Researcher: The target is a HEAT repeat domain-containing protein from Psychrobacter sp. FDAARGOS_221.

Target sequence: MSNDKLQQKRQMLEAQSEKILAIAEQEEQSSLKCIHLLRVAGGATSETYTAIERRIMQDEDTHGAYHLALMAQSTPDLPIDARQLIELVVAKGNDTQLLSLLKNLPVPPVEMIKQRILANDDPEIIAEMTAYLQSNPEGVGSQGMIGSGQNERIVPLSQGE

Starting minibinder: MAYLKIIEEKNRIKITYYSEDGDYFSKLIEIDEEEGELFIAYKTSSGNFYFKRFKGSLKELKKKADYYIKKFKDLAKEKNLTPEELYEKLKE

Co-folded model of the target and the binder:
Amino acid sequence: MSNDKLQQKRQMLEAQSEKILAIAEQEEQSSLKCIHLLRVAGGATSETYTAIERRIMQDEDTHGAYHLALMAQSTPDLPIDARQLIELVVAKGNDTQLLSLLKNLPVPPVEMIKQRILANDDPEIIAEMTAYLQSNPEGVGSQGMIGSGQNERIVPLSQGE
Amino acid sequence: MAYLKIIEEKNRIKITYYSEDGDYFSKLIEIDEEEGELFIAYKTSSGNFYFKRFKGSLKELKKKADYYIKKFKDLAKEKNLTPEELYEKLKE
């Protein structure tokens, strides 16, 4: 295997990671920004993911936790403890985040989410949850894949006429 | 041959323009319905990053997202642009 090829890949990964890592360390509530930069960049070092997760847990950032947990479920090689992130959302998330978690996780903690939504006592949210569970009696959203409606396509751009 | 790689999900789209030389410009657009936010991120093959968020009603955000998606696709079709030229036209 070529040393130059390995070194180029490592250097690119490190450069991307350095920029995102700086944001995660310097900015409060930056996890969504970092997550979107990760998505557009296509990845980062393990240290960068760990720093983003740490930022989320320190800030109790349920919005970031939800998005990172979904990313970790769809990308199994990531050094992310999705369980810890999901627990944060269940403990401190708003009803909209709880419903989203119920619908989009492959194996959601249905009973815990249900207890939270019932306790919040919002009739519209309870009705939506109830209708969803009746249509999906095992509480299964999609089969373990975030982005199950994802479509990839290539559009050639031959010559400019 | 230059081409677009498009990855589309319910509330997220990633459009990457690849020039014939392998250079690229990638744009990610995502709506967070629960927070009422639109996120836009850019990356070029030269290593530049950019991130912007907009707050608004879901209707306003979907309209804005559709505008940027159409603009990207239309500009990419008009002529063979370099990633840098495409970035300059889309950085508005």
């Amino acid at each position: 295997m070529s040393n130059d090829k390995l070194q180029q890949k490592r250097q690119m990964l490190e450069a991307q990671s350095e920029k995102i890592l700086a944001i995660a360390e310097q900015e409060e509530q930056s996890s969504l920004k970092c997550i979107h930069l990760l998505r557009v960049a296509g990845g980062a070092t393990s240290e960068t993911y760990t720093a983003i997760e740490r930022r989320i847990m320190q800030d109790e950032d349920t919005h970031g936790a939800y998005h990172l947990a979904l990313m970790a479920q769809s990308t199994p090689d990531l050094p992310i403890d999705a369980r810890q992130l999901i627990e944060l959302v269940v403990a401190k998330g708003n009803d909209t985040q709880l419903l989203s978690l119920l619908k989009n996780l492959p194996v959601p903690p249905v009973e815990m989410i249900k207890q939270r939504i019932l306790a919040n006592d919002d009739p519209e949210i309870i009705a939506e949850m109830t209708a969803y569970l009746q249509s999906n009696p095992e509480g299964v959203g999609s089969q373990g894949m975030i982005g199950s409606g994802q479509n990839e396509r290539i559009v050639p751009l031959s010559q400019g006429e | 041959m230059a081409y677009l790689k498009i990855i589309e999900e319910k509330n997220r789209i990633k459009i990457t323009y690849y020039s014939e030389d392998g250079d690229y410009f990638s744009k990610l657009i995502e709506i967070d319905e629960e927070e009422g936010e639109l996120f836009i991120a850019y990356k070029t093959s030269s290593g530049n990053f950019y991130f912007k968020r907009f707050k608004g009603s879901l209707k306003e955000l979907k309209k804005k997202a559709d505008y940027y998606i159409k603009k990207f696709k239309d500009l990419a079709k008009e002529k063979n642009l370099t990633p840098e030229e495409l970035y300059e036209k889309l950085k508005e």

Modeller: All structures and changes in binding here are predictions, not measurements.

Researcher: What does Ala2Arg/Phe51Tyr do? The binder's Ala2 pairs its backbone with target Leu157, and Phe51 rests against target Lys33 and His36.

Modeller: Predicted affinity increases, making this the template for further swaps. The old contacts remain, while Arg2 adds a hydrogen bond to the target's Ser158 backbone and Tyr51 adds one to His36. Either could explain the gain.

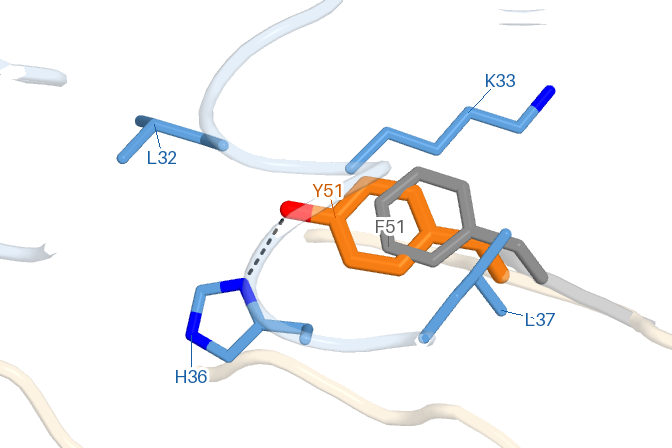
Phe51Tyr beside target Leu32, Lys33, His36 and Leu37, with the old side chain gray, the new one orange and target residues blue. Throughout, dashed lines are the polar contacts of just the one model drawn; the text goes by what most predictions agree on, which may be fewer bonds.

Researcher: And Lys79Pro? That loop lysine has no consistent contact with the target.

Modeller: The modelled interaction gets stronger, so the proline stays. It lies against target Gly160, and its ring may also stiffen the binder's loop.

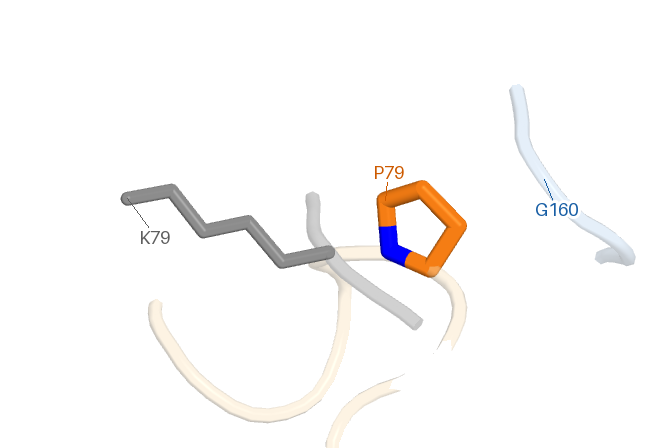
Lys79Pro with target Gly160.

Researcher: How about Glu34Lys/Tyr42Arg/Ala76Ile? Glu34 grazes target Thr96, Ser100, Lys103 and Asn104, Tyr42 brushes Val40, and Ala76 just reaches Leu157.

Modeller: This design is predicted to bind far worse and is dropped. It has no reliable bound position, so there are no contacts to interpret. A lysine near target Lys103 might be repelled, but the other swaps could equally disturb the fold.

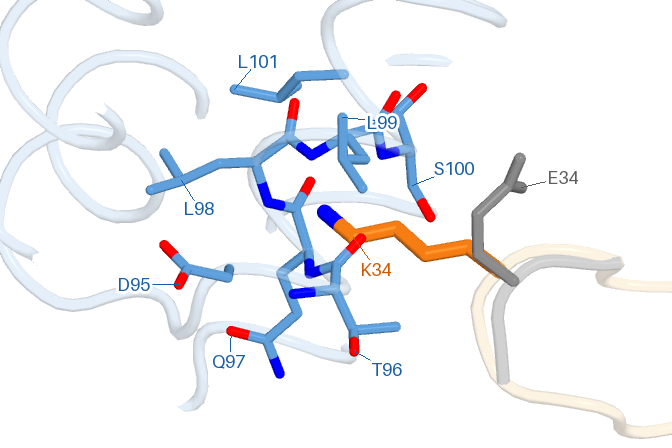
Glu34Lys laid onto the earlier design's pose, near target Thr96, Leu99 and Ser100.

Researcher: What about Met1Gln/Phe39His/Lys43Ala? Met1 skims target Pro156, and Phe39 sits on Leu32 and His36. Lys43 hydrogen-bonds to target Gln16 and touches Val40 and Ala41.

Modeller: Predicted affinity increases, and all three join the template. Gln1 hydrogen-bonds to the target's Leu157 backbone, His39 stays against His36, and Ala43 touches only Val40. The binder's Tyr51 loses its hydrogen bond. With so much given up, the contacts don't readily explain the gain, and no swap can take the credit alone.

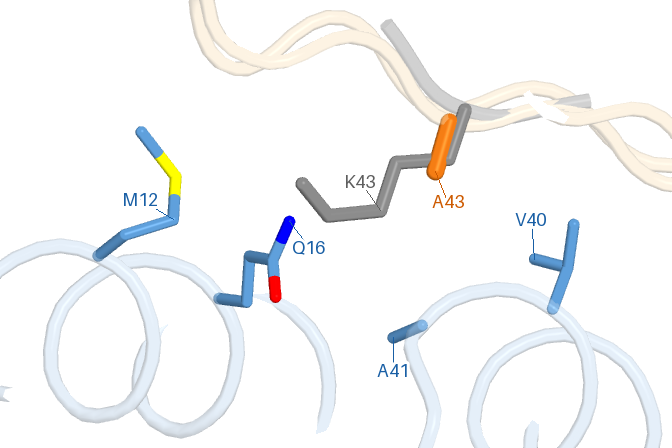
Lys43Ala near target Met12, Gln16, Val40 and Ala41.

Researcher: Next is Arg12Gln/Arg53Tyr. Binder Arg12 lies against target Arg39, positive beside positive, and Arg53 hardly reaches Leu32.

Modeller: The modelled interaction gets weaker, so both arginines stay. Gln12 hydrogen-bonds to target Arg39, while Tyr53 finds no regular partner. Removing a like-charge pair looks helpful on paper, but the lost packing or the swap at 53 may cost more.

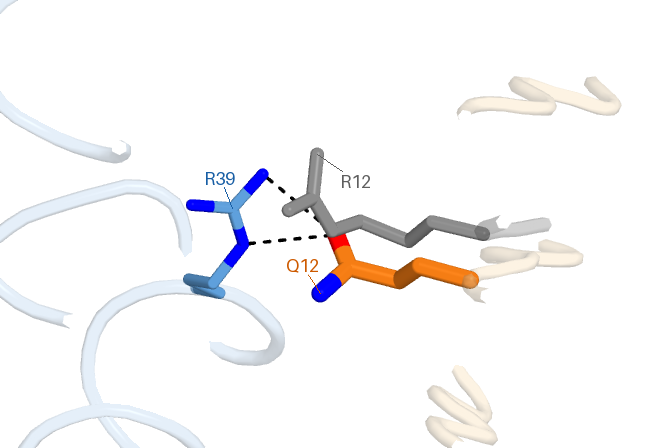
Arg12Gln beside target Arg39.

Researcher: What happens with Gln1Glu/Ile7Met? Gln1 bonds to the target's Leu157 backbone, and Ile7, on the binder's first strand, touches Gln150 and Glu152.

Modeller: Predicted affinity is about the same, and the template stands. Met7 touches the same residues, Glu1 has no lasting contact, and binder Pro79 leaves Gly160. This suggests that those contacts near the target's end are not essential.

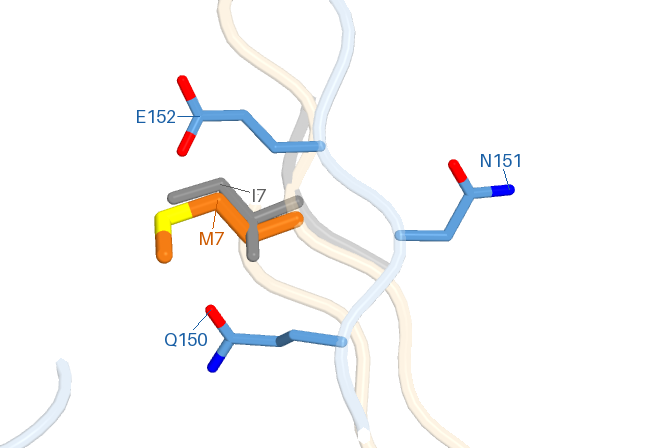
Ile7Met with target Gln150, Asn151 and Glu152.

Researcher: And Leu4Ile alone? Leu4 pairs its backbone with target Val155 and leans on Leu157.

Modeller: The modelled interaction is essentially unchanged, so leucine stays. Ile4 keeps the pairing and leans on Val155 instead. Both side chains are hydrophobic and fit in a strand, which probably makes them interchangeable here.

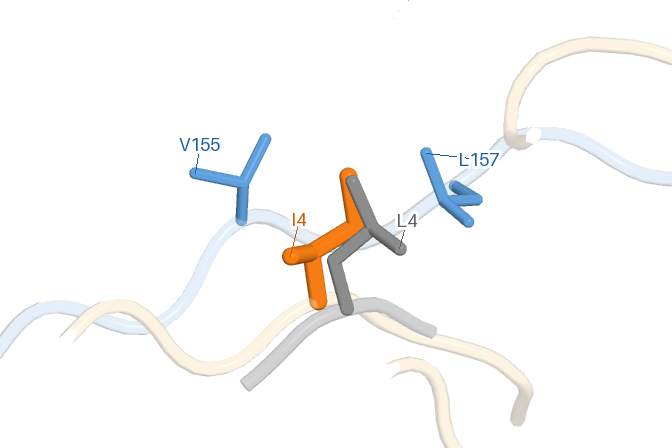
Leu4Ile beside target Val155 and Leu157.

Researcher: What does Glu34Tyr do? In the template, this loop glutamate rests on target Ser100.

Modeller: The design is predicted to bind better and becomes the template. Tyr34 spreads across target Thr96, Leu99, Ser100, Lys103 and Glu128, hydrogen-bonding to the last two. Its ring probably covers this helical surface more fully while its hydroxyl suits the charged neighbours. Elsewhere, binder Glu8 gains a salt bridge to Arg153 and Glu9 a backbone bond to Gly147.

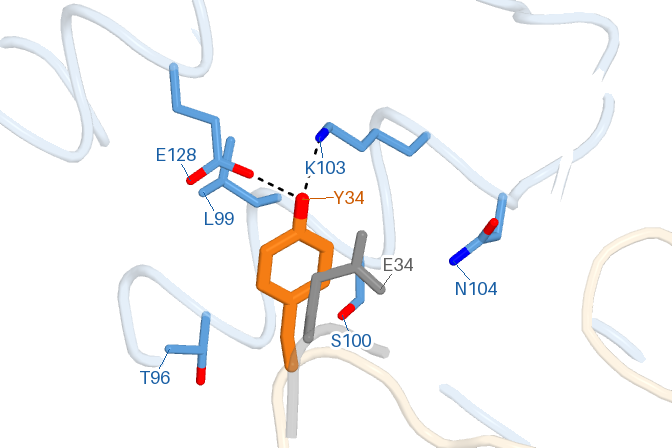
Glu34Tyr among target Thr96, Leu99, Ser100, Lys103, Asn104 and Glu128.

Researcher: How does Gln1Ser/Leu4Ile/Glu9Gly fare? Gln1 bonds to target Leu157, Leu4 pairs with Val155, and Glu9 has that Gly147 bond and rests on Gln150.

Modeller: Predicted affinity decreases sharply, and the design is set aside. Ser1 loses its contact, Ile4 keeps its pairing, and Gly9 loses the Gly147 bond and only grazes Gln150. Since Leu4Ile and a swap at position 1 are tolerated in earlier designs, suspicion falls on glycine loosening the binder's loop, though it isn't tested alone.

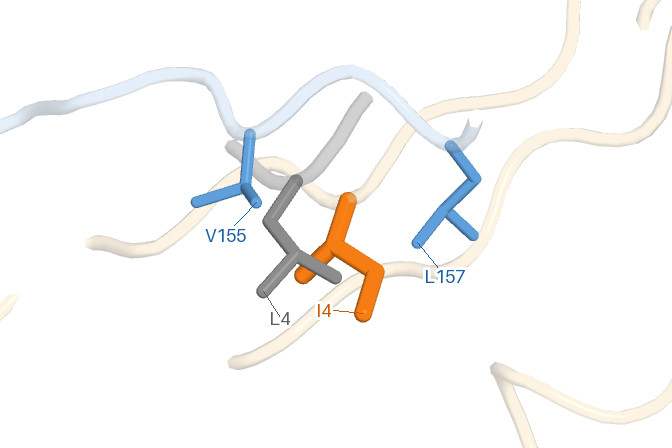
Leu4Ile with target Val155 and Leu157.

Researcher: What about Glu20Tyr/Ser26Leu/Glu35Ser? Glu20 hydrogen-bonds to target Gln159, Ser26 brushes Val40, and Glu35 touches His63 and hydrogen-bonds to Thr96.

Modeller: The modelled interaction gets much weaker, and none is kept. The binder cannot be placed with confidence. Losing the glutamates' hydrogen bonds or crowding position 26 might be responsible, but these remain guesses.

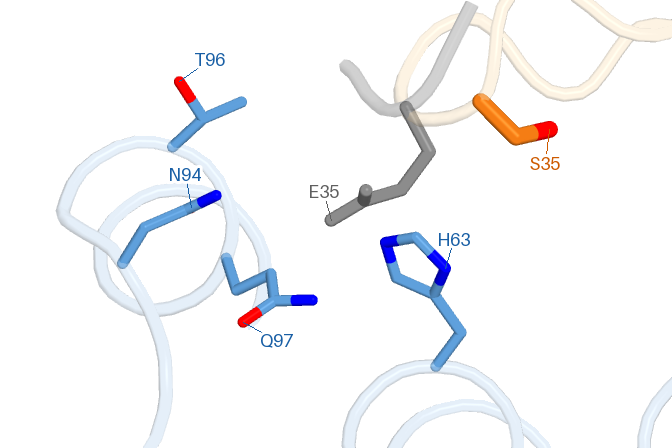
Glu35Ser near target His63, Asn94, Thr96 and Gln97.

Researcher: Then Arg2Lys/Phe49Met/Tyr51Phe? Arg2 bonds to the target's Leu157 and Ser158 backbone. Phe49 covers Gln16, Lys19, Ile20, Leu37, Val40 and Ala41, and Tyr51 covers Leu32, Lys33, His36 and Leu37.

Modeller: It is predicted to bind much worse, so the template holds. Lys2 loses the Ser158 bond, Met49 retains only Lys19, Ile20 and Leu37, and Phe51 loses Leu37. A flexible methionine may fill this largely hydrophobic patch less well than a ring, although the design also undoes both earlier swaps at 2 and 51.

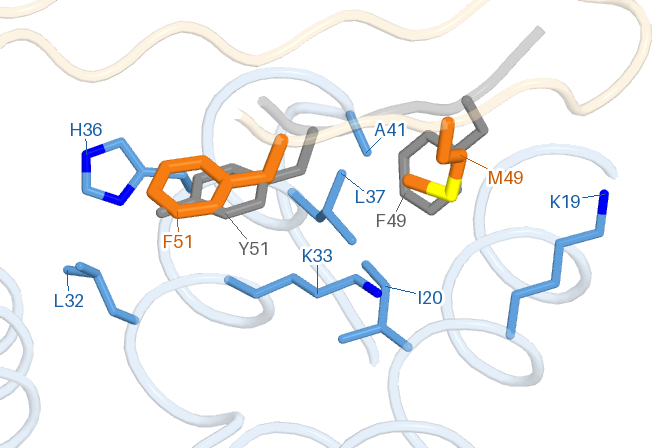
Phe49Met/Tyr51Phe against target Lys19, Ile20, Leu32, Lys33, His36, Leu37 and Ala41.

Researcher: And Glu9Trp, replacing the binder residue that bonds to target Gly147 and lies on Gln150?

Modeller: Predicted affinity decreases steeply, so Glu9 stays. Trp9 merely skims target Ser148, Gly149 and Gln150. The Gly147 bond goes, as do binder Glu8's salt bridge and Lys10's backbone bond to Met145. Tryptophan and glycine both accompany a loss of the Gly147 bond, suggesting that this loop needs a particular shape, which extra bulk doesn't supply.

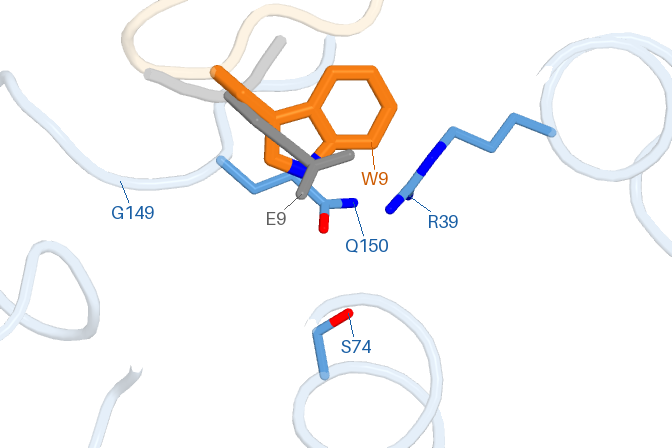
Glu9Trp near target Arg39, Ser74, Gly149 and Gln150.

Researcher: What does Asn11Glu/Phe49Tyr do? Asn11 hydrogen-bonds to target Asn104 and the Met145 backbone, while Phe49 sits in the patch around Ile20 and Leu37.

Modeller: The modelled interaction gets far weaker, and both are discarded. Glu11 only brushes target Tyr66 and Asn104, perhaps because glutamate cannot donate hydrogen bonds as asparagine does. Tyr49 touches Lys19, Ile23 and Leu37 but loses Gln16, Ile20, Val40 and Ala41, as though its hydroxyl displaces the ring. Either could drive the loss.

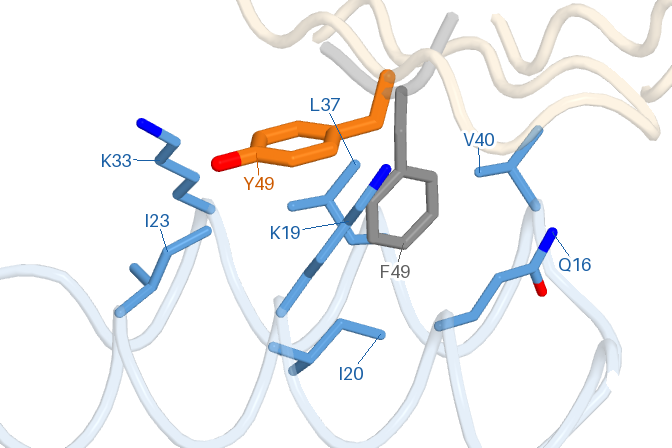
Phe49Tyr among target Gln16, Lys19, Ile20, Ile23, Leu37 and Val40.

Researcher: How about Tyr34Ser/Phe49Leu? Tyr34 spans the target surface from Thr96 to Glu128, and Phe49 occupies that same hydrophobic patch.

Modeller: This one is predicted to bind worse and isn't carried forward. Ser34 only grazes target Thr96 and Ser100, with neither hydrogen bond. Leu49 keeps Gln16, Lys19 and Leu37 but misses Ile20, Val40 and Ala41. Both smaller side chains cover less surface, a plausible shared cause.

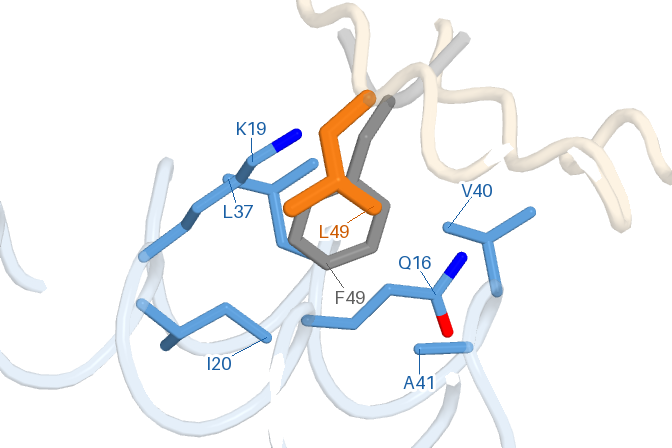
Phe49Leu with target Gln16, Lys19, Ile20, Leu37, Val40 and Ala41.

Researcher: And Leu58Val? Leu58 is in a binder helix and scarcely touches target Met145.

Modeller: Predicted affinity decreases, so leucine remains. Val58 has no stable target contact, and binder Glu8 and Glu9 lose their hold on Gly147, with Glu8 also losing its salt bridge. The direct contact seems too slight to explain this. Valine, shorter and less suited to helices, may alter the binder's own packing.

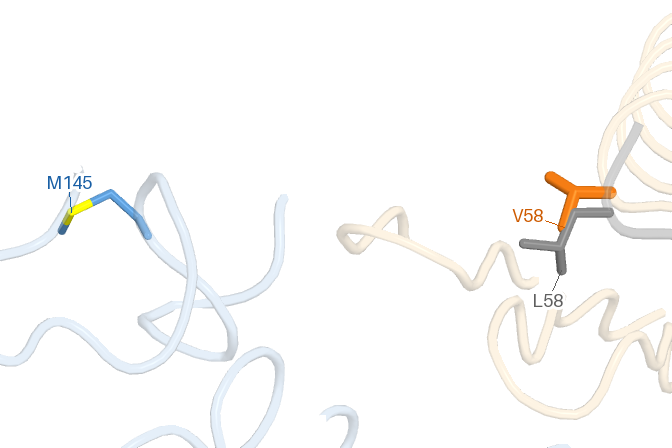
Leu58Val near target Met145.

Researcher: What about Ser45Asn/Ala76Glu? Loop residue Ser45 brushes target Met12, and helix residue Ala76 just reaches Leu157.

Modeller: The design is predicted to bind far worse, leaving the template unchanged. Asn45 skims target Met12 and Gln16, and Glu76 still hardly touches Leu157. Binder Gln1 loses its hydrogen bond and Glu8 its salt bridge. A charge beside hydrophobic Leu157 may be unwelcome, but these faint contacts don't settle the cause.

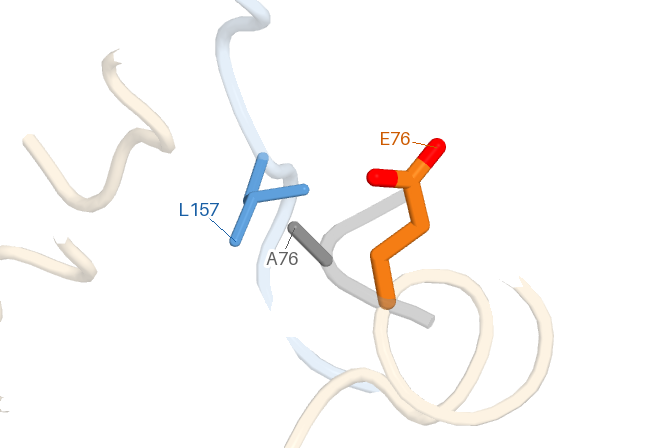
Ala76Glu beside target Leu157.

Researcher: Which design comes out best overall?

Modeller: The one carrying Met1Gln/Ala2Arg/Glu34Tyr/Phe39His/Lys43Ala/Phe51Tyr/Lys79Pro. It is predicted to bind far better than the start, with a confidently modelled interface.

Its sequence: QRYLKIIEEKNRIKITYYSEDGDYFSKLIEIDEYEGELHIAYATSSGNFYYKRFKGSLKELKKKADYYIKKFKDLAKEPNLTPEELYEKLKE

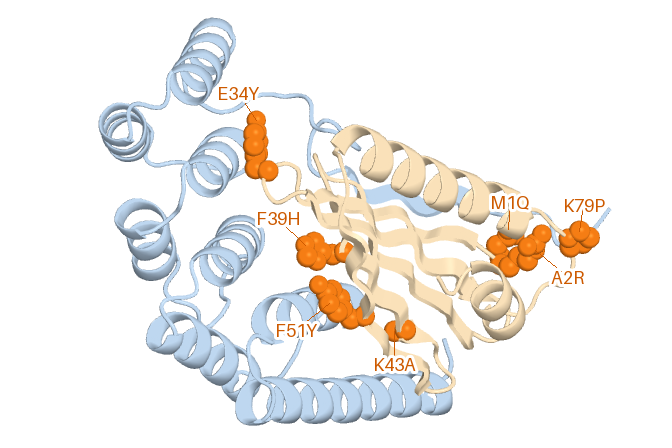
The whole final complex, with the target pale blue, the binder pale orange and side chains that differ from the start as orange spheres.

Researcher: So what does this target want from a binder?

Modeller: The predictions favor backbone pairing along the target's tail. Binder positions 2, 4, 6 and 8 pair with Leu157, Val155, Arg153 and Asn151, with leucine or isoleucine acceptable at 4. The adjoining loop of Glu9, Lys10 and Asn11 holds target Met145 to Gly147 through hydrogen bonds.

On the target's helices, they favor aromatic side chains: tyrosine at 34 to reach Lys103 and Glu128, phenylalanine at 49 over Ile20, Leu37 and Val40, and a ring at 51 against Lys33 and His36. Binder Glu30, Asp32 and Glu35 add hydrogen bonds to His36, His63, His67 and Thr96, though none is tested alone.

They argue against tryptophan at 9 and valine at 58. Less certainly, because these come with other swaps, they disfavor glycine at 9, glutamate at 11, lysine or serine at 34, replacing Phe49, and enlarging Ala76. Even a position that hardly meets the target can matter to predicted affinity.